Substitutions in a nanobody directed against a BrnT family toxin

The surface covered by the binder is a stretch of β-sheet, with adjoining loops and part of a helix, on a bacterial BrnT family toxin. It presents aromatic and aliphatic side chains, several acidic residues and accessible backbone groups. The binder is a nanobody (VHH) of 115 residues.

Target sequence: MLEFEWDDEKAASNLTKHGVAFADAKRLFDDIHALHYSDRSMDYEEERFIGIGIVNGLVLTVVYTERGDRIRLISARKATRHEQKAYDQARQD

Starting nanobody sequence: QLQLVESGGGLVQAGGSMRLSCAASRNIYDMYIGWHRQAPGKQRELVAKIFGRIKSAADSVKGRFTISRDNTKNTVYLQMNSLKVEDTAVYYCAAYFGPGLPQYWGQGTQVTVSS

Folding the sequences together gives this model.
Amino acid sequence: MLEFEWDDEKAASNLTKHGVAFADAKRLFDDIHALHYSDRSMDYEEERFIGIGIVNGLVLTVVYTERGDRIRLISARKATRHEQKAYDQARQD
Amino acid sequence: QLQLVESGGGLVQAGGSMRLSCAASRNIYDMYIGWHRQAPGKQRELVAKIFGRIKSAADSVKGRFTISRDNTKNTVYLQMNSLKVEDTAVYYCAAYFGPGLPQYWGQGTQVTVSS
């Protein structure tokens, strides 16, 4: 069973900016078809990962990291058209 | 590049167990690895996936199939228990690296479940 954490101020900012609550976004991790891959940004001290998956009928993109045994949510937003296409393609393969 | 090689398939009686292996040509910890299967006349379907600590299985096999990883051997396993005739398929492992990057597939291994 996955355990989640996040910074409450970041969650509030994310809801304002993107319309996505982290409490909803964590359900992406229940989607067997969700795509996961390493974010190739410059943050060497802590690897970041990207998940693309469906929550309540809407494909989201979530940036997260691992903190011990927990998943730390960093940002969550609606998938871009490119990301949506990747999700749809992978689901058919 | 990446090579994936499946092994462990064969003939098994219904109710039996089998473990499939997906050996990768390099380190796999940060790889999304999925097990897929394709039965004759049917569409290929994802049955289980692993990425870091994230594991999941399709509803049709949940409780019977377990995915795991041995990073020291660069190998992902699919433990299949309580096998049913409808589990008969070619099983493939695949790796995904993100949008716009090629997905890599193994050659497949046949699993046949007899009644």

All structures and changes in binding described here are computational predictions, and none has been confirmed by experiment. Residues are numbered sequentially along each chain, without an antibody numbering scheme. Every substitution is in the binder, and each mutant is made from and compared with the reference, the best design up to that point, which is initially the starting nanobody.

F51L replaces a CDR2 phenylalanine that rests against target H36, Y37 and F49. Computationally, the binder carrying F51L binds very unfavorably compared with the reference. The mutant cannot be placed reliably on the target, so its contacts are unknown. A plausible inference is that leucine lacks the broad, flat face needed to fit among these aromatic residues.

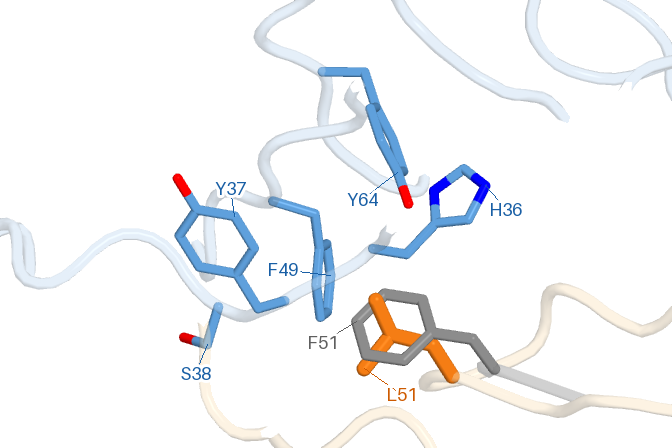
F51L is shown beside target H36, Y37 and F49, with the old side chain in gray, the new one in orange and target residues in blue. Dashes in these pictures mark polar contacts in a single prediction; the discussion ignores those that don't recur across predictions.

G100R puts a long, charged side chain on a CDR3 glycine that only grazes target H82. In the prediction, this variant seems to bind far less strongly than the reference. No dependable bound arrangement emerges. Arginine may be too large for the site, or the loop may need a backbone shape that glycine adopts more easily.

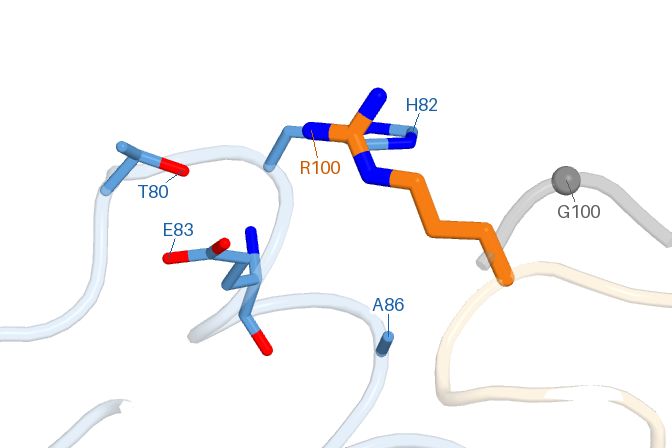
G100R is shown superimposed on the reference pose, near target T80, H82, E83 and A86.

Y29L changes a CDR1 tyrosine in marginal contact with target E66. When it is introduced, the predicted verdict for binding is essentially no change, and the reference keeps Y29. The leucine has no persistent target contact, while binder S56 gains one with target I32. The ring at position 29 appears to contribute little in this background.

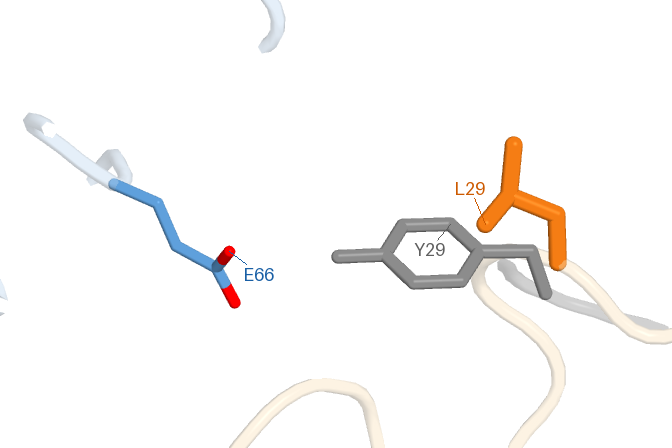
Y29L is shown with target E66.

F51W enlarges the CDR2 ring that lies against target H36, Y37 and F49. The change seems to hurt predicted binding severely. Tryptophan retains all of these partners and adds a hydrogen bond to target Y64, but binder I54 loses contact with target H36. The larger ring may disturb the surrounding fit by more than a hydrogen bond can repay.

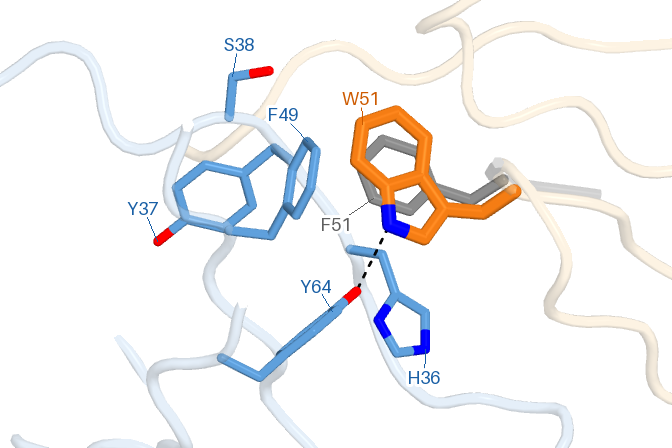
F51W is shown among target H36, Y37, F49 and Y64.

G98F adds an aromatic ring to a CDR3 glycine that lightly brushes target Y37. The mutant is expected to bind less avidly than the reference. The ring does settle against Y37, and binder P99 reaches target L35, but binder Y32 loses its hydrogen bond to the target A34 backbone and its packing with L35 and H36. The added bulk probably gains contact in CDR3 at the expense of CDR1.

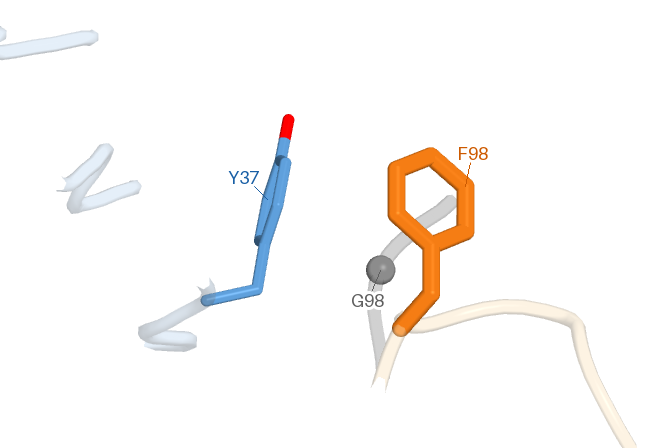
G98F is shown with target Y37.

Y32T shortens the CDR1 tyrosine that hydrogen-bonds to the backbone of target A34 and lies against L35 and H36. With this substitution made, the reference is predicted to remain the better binder. Threonine bonds to the target H36 backbone but does not reproduce the packing. Binder L46 also loses target H33, and binder K49 loses its bond to the target D31 backbone. These losses may together outweigh the new bond and the relief of a like-charge approach between binder D30 and target E47.

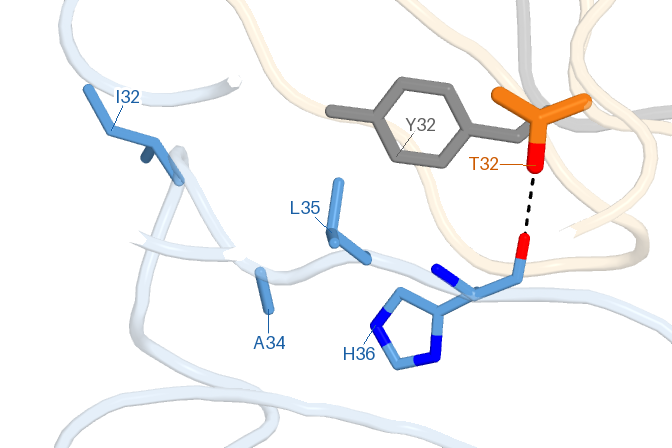
Y32T is shown beside target A34, L35 and H36.

I54M exchanges a branched CDR2 side chain, seated against target F29, H36 and Y64, for a longer, unbranched one. Computationally, the binder carrying I54M compares very unfavorably with the reference. Methionine keeps the same partners and also reaches target L2, so the contacts do not explain the result. One possibility is that the site favors the compact, less flexible shape of isoleucine.

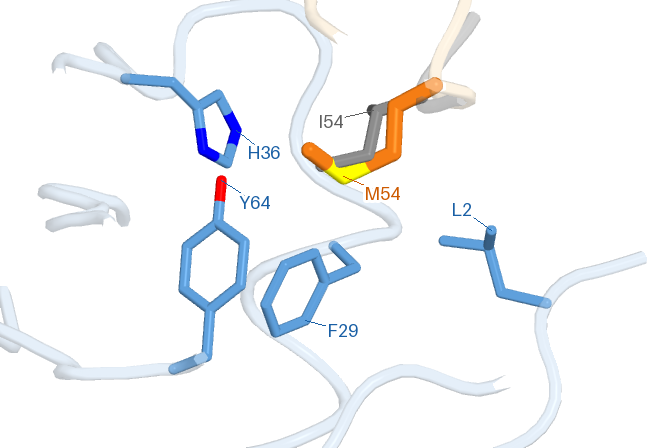
I54M is shown among target L2, F29, H36 and Y64.

I54W places a large aromatic group at the same position, where isoleucine meets target F29, H36 and Y64. As modelled, the variant seems to bind much less strongly than the reference. Tryptophan touches target L2 and F29 but gives up H36 and Y64, probably because it cannot sit where isoleucine does. Together with I54M, this suggests that hydrophobicity is insufficient here without a matching shape.

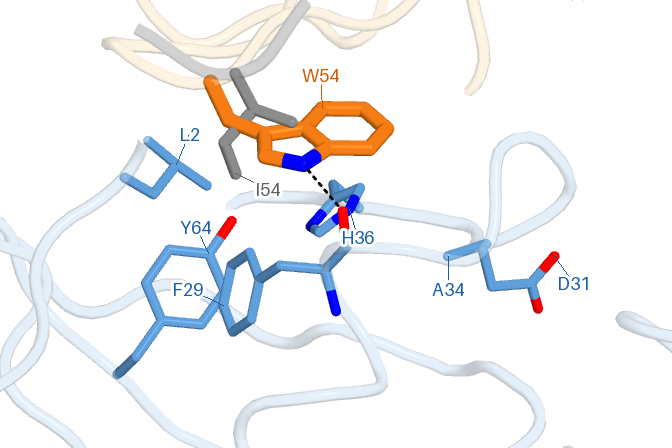
I54W is shown with target residues including L2, F29, H36 and Y64.

K49L replaces a CDR2 lysine that hydrogen-bonds to the backbone of target D31, I32 and A34 while lying along I32. The predicted verdict for binding is severe impairment. Leucine preserves only the nonpolar contact with I32. Binder Y32 also loses target A34 and L35, and binder L46 loses target H33. A lysine ammonium group can donate hydrogen bonds to several carbonyl oxygens at once, and here it probably anchors the target loop for neighboring binder residues.

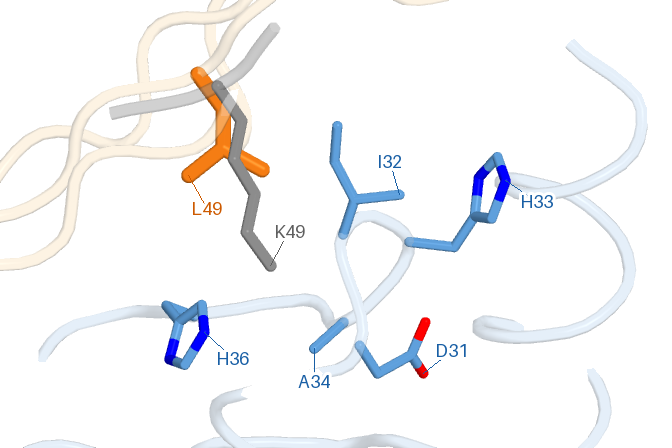
K49L is shown beside target D31, I32, H33 and A34.

R53I removes a CDR2 arginine that forms salt bridges with target E66 and D69, bonds to the G68 backbone and also touches L2 and I71. With this substitution, the reference is predicted to be outperformed, and the mutant becomes the new reference. Isoleucine lies against target L2, E66, D69, R70 and I71, and its backbone hydrogen-bonds to E66. Binder I54 gains target I71, while binder W105 loses target D93. Salt bridges carry a cost in displaced water, so compact nonpolar packing may be worth more here despite the acidic neighbors.

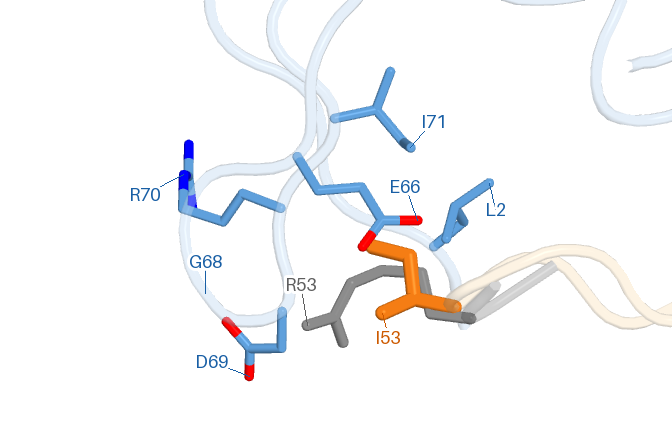
R53I is shown among target L2, E66, D69, R70 and I71.

Y32L alters the CDR1 tyrosine, which in the R53I background bonds to the target A34 backbone and touches H36. The change seems to help predicted binding, and R53I+Y32L is carried forward as the reference. Leucine rests against target L35, binder S56 gains target I32, and binder I54 loses target H36. A smaller residue may let this region settle more comfortably, although the earlier threonine result suggests that size alone is not the explanation.

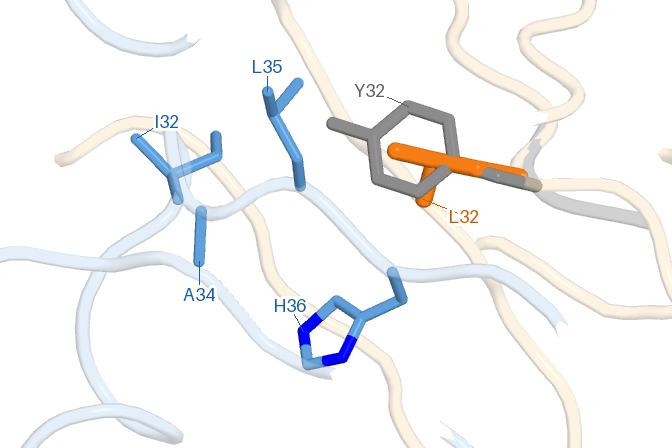
Y32L is shown beside target I32, A34, L35 and H36.

F97L replaces a CDR3 phenylalanine that makes only glancing contact with target Y37. By prediction, the mutant should bind less avidly than the reference. Leucine makes no lasting contact with the target, and so small a change in contacts hardly explains the loss. The phenylalanine may instead support the conformation of CDR3.

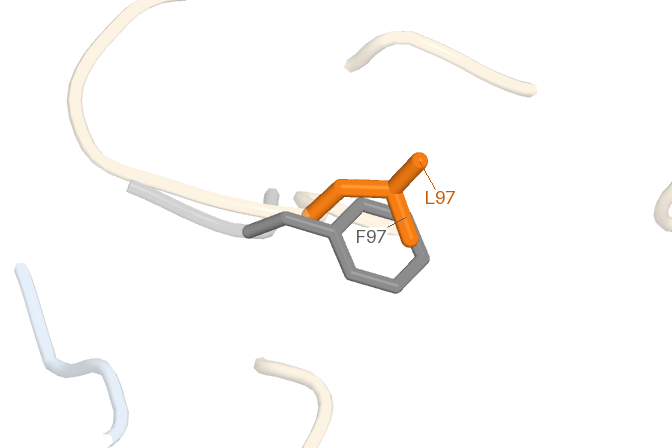
F97L is shown with no target residue near enough to be drawn.

L32D puts a carboxylate in place of the CDR1 leucine that touches target L35. The reference is predicted to be roughly matched as a binder, and L32 stays. Aspartate lies against target H36 and hydrogen-bonds to its backbone, which may compensate for losing L35. Threonine also bonds to that backbone yet fares worse than tyrosine, so the similar branching of leucine and aspartate, or the different background, may matter more than polarity.

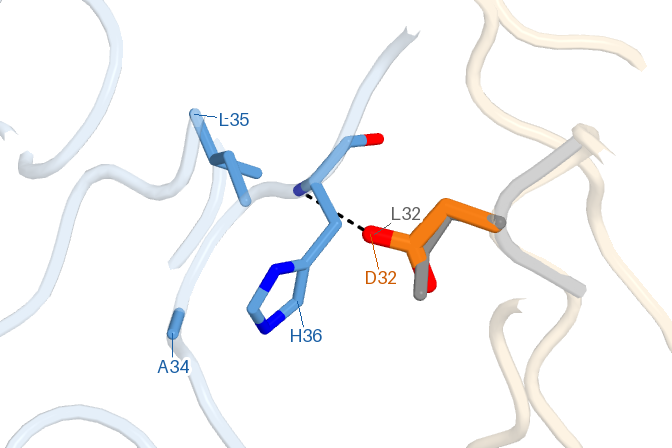
L32D is shown beside target A34, L35 and H36.

Y96F removes the hydroxyl from a CDR3 tyrosine that leans on target L35. Computationally, the binder carrying Y96F binds comparably to the reference, which is retained. Phenylalanine keeps the L35 contact, suggesting that the hydroxyl is dispensable. Binder I54 and P99 gain contacts with target H36 and A86, respectively, without evident benefit.

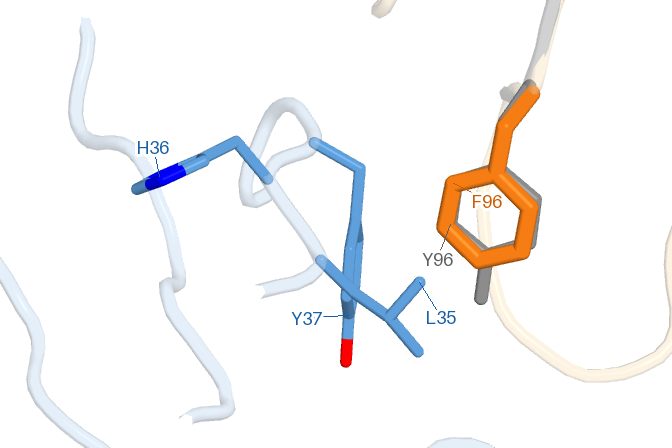
Y96F is shown with target L35, H36 and Y37.

F51T substitutes a small polar residue for the CDR2 ring that meets target H36, Y37 and F49. In the prediction, the variant seems to bind far less strongly than the reference. Threonine still touches H36 and F49 but no longer reaches Y37, and binder I53 loses target R70. Binder D30 gains packing and a backbone hydrogen bond with target S38, and binder I54 regains target H36. These additions apparently cannot replace the surface that the phenyl ring buries.

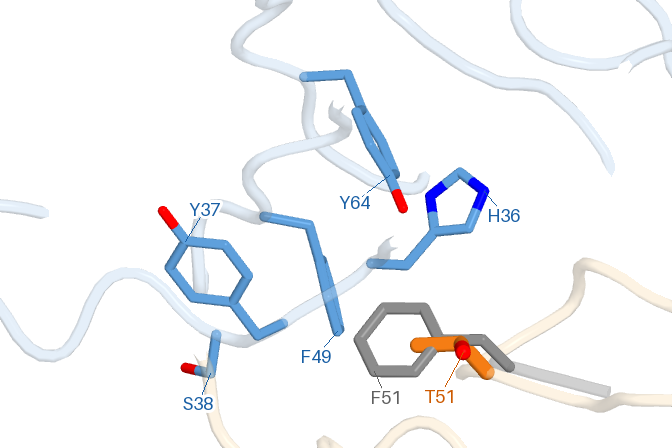
F51T is shown among target H36, Y37, S38 and F49.

F51H offers a smaller, more polar ring in place of the same phenylalanine against target H36, Y37 and F49. The computed verdict for binding is a large impairment. Histidine keeps H36 and F49 but loses Y37, while binder D30 forms a salt bridge with target R40 and binder I54 touches target H36. Since leucine, tryptophan and threonine also fare poorly, the site probably selects for size, flatness and nonpolar character together.

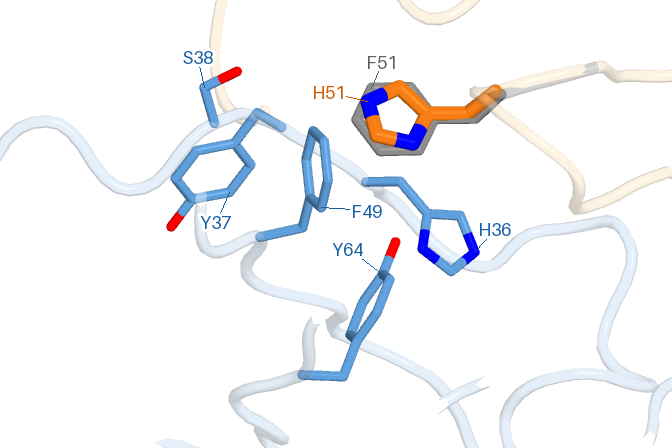
F51H is shown among target H36, Y37, F49 and Y64.

S56N extends a CDR2 serine that touches target I32 into an amide side chain. The change seems to help modelled binding, and R53I+Y32L+S56N becomes the reference. Asparagine preserves the I32 contact and adds a hydrogen bond to the backbone of target F29. Its greater reach probably accounts for the gain, which comes with no contact lost elsewhere.

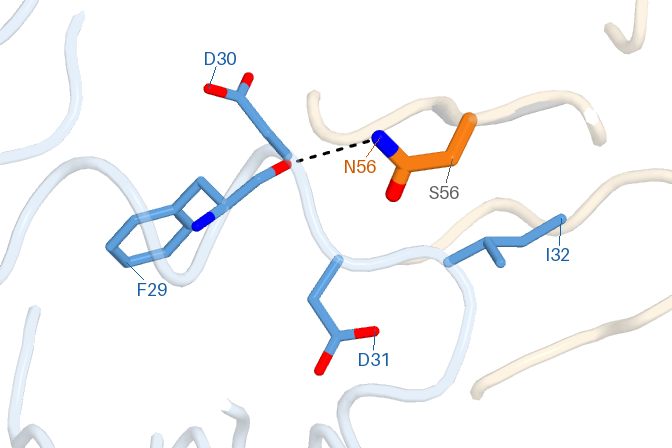
S56N is shown beside target F29, D30, D31 and I32.

Y96V trades the CDR3 ring that rests on target L35 for a short, branched side chain. The mutant is expected to bind much as the reference does, and Y96 is kept. Valine only just reaches L35. Taken with Y96F, this suggests that neither the hydroxyl nor the ring contributes much at this position.

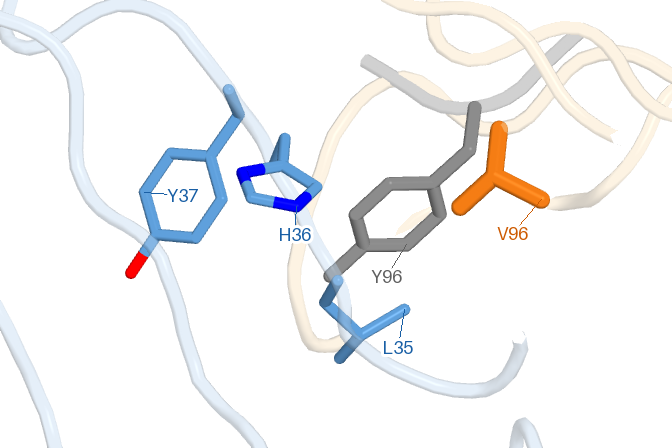
Y96V is shown with target L35, H36 and Y37.

D30S neutralizes a CDR1 aspartate that sits close to the like charge of target E47. With this substitution, the reference is predicted to be about equaled as a binder, and it remains in place. Serine makes only faint contact with target S38, E47 and F49. The repulsion it removes may already be weak, perhaps because water screens the two carboxylates.

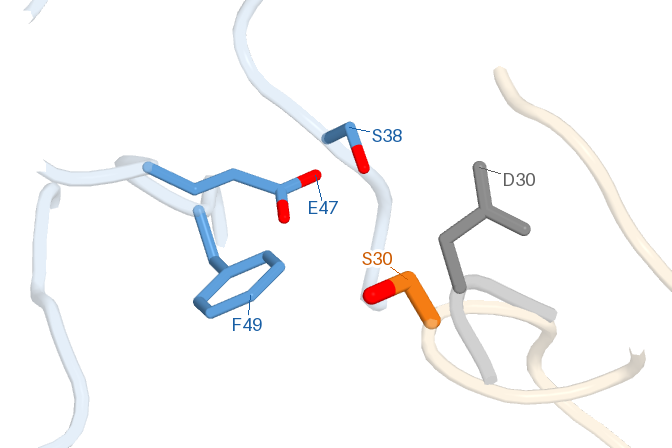
D30S is shown near target S38, E47 and F49.

The best design overall is Y32L+R53I+S56N. It is predicted to bind far better than the starting nanobody, and its interface is modelled with confidence.

Final nanobody sequence: QLQLVESGGGLVQAGGSMRLSCAASRNIYDMLIGWHRQAPGKQRELVAKIFGIIKNAADSVKGRFTISRDNTKNTVYLQMNSLKVEDTAVYYCAAYFGPGLPQYWGQGTQVTVSS

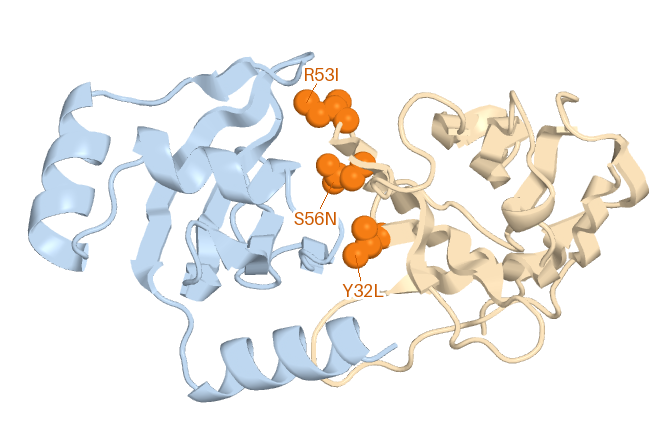
The whole final complex is shown with the target in pale blue, the binder in pale orange and the side chains that differ from the start as orange spheres.

The predictions favor a binder whose interface is carried mainly by CDR2. They favor phenylalanine at position 51 against target H36, Y37 and F49, and isoleucine at 54 against target F29, Y64 and I71. At 53, beside target L2 and I71, isoleucine is preferred to a salt-bridging arginine. The favored polar side chains in this loop address the target backbone, with lysine at 49 bonding to D31, I32 and A34, and asparagine at 56 bonding to F29. In CDR1, position 32 does better with leucine than with tyrosine, and about as well with aspartate as with leucine. Binder positions 29, 30 and 96 tolerate the substitutions examined.

The predictions argue against resizing the ring at binder position 51, placing longer or bulkier residues at 54, removing the hydrogen-bond donor at 49 and using threonine at 32. In CDR3 they favor keeping F97 and avoiding large side chains at G98 and G100, even though these residues scarcely meet the target. An added contact is not in itself a sign of better predicted binding on this surface, where the fit of each side chain appears to count for more.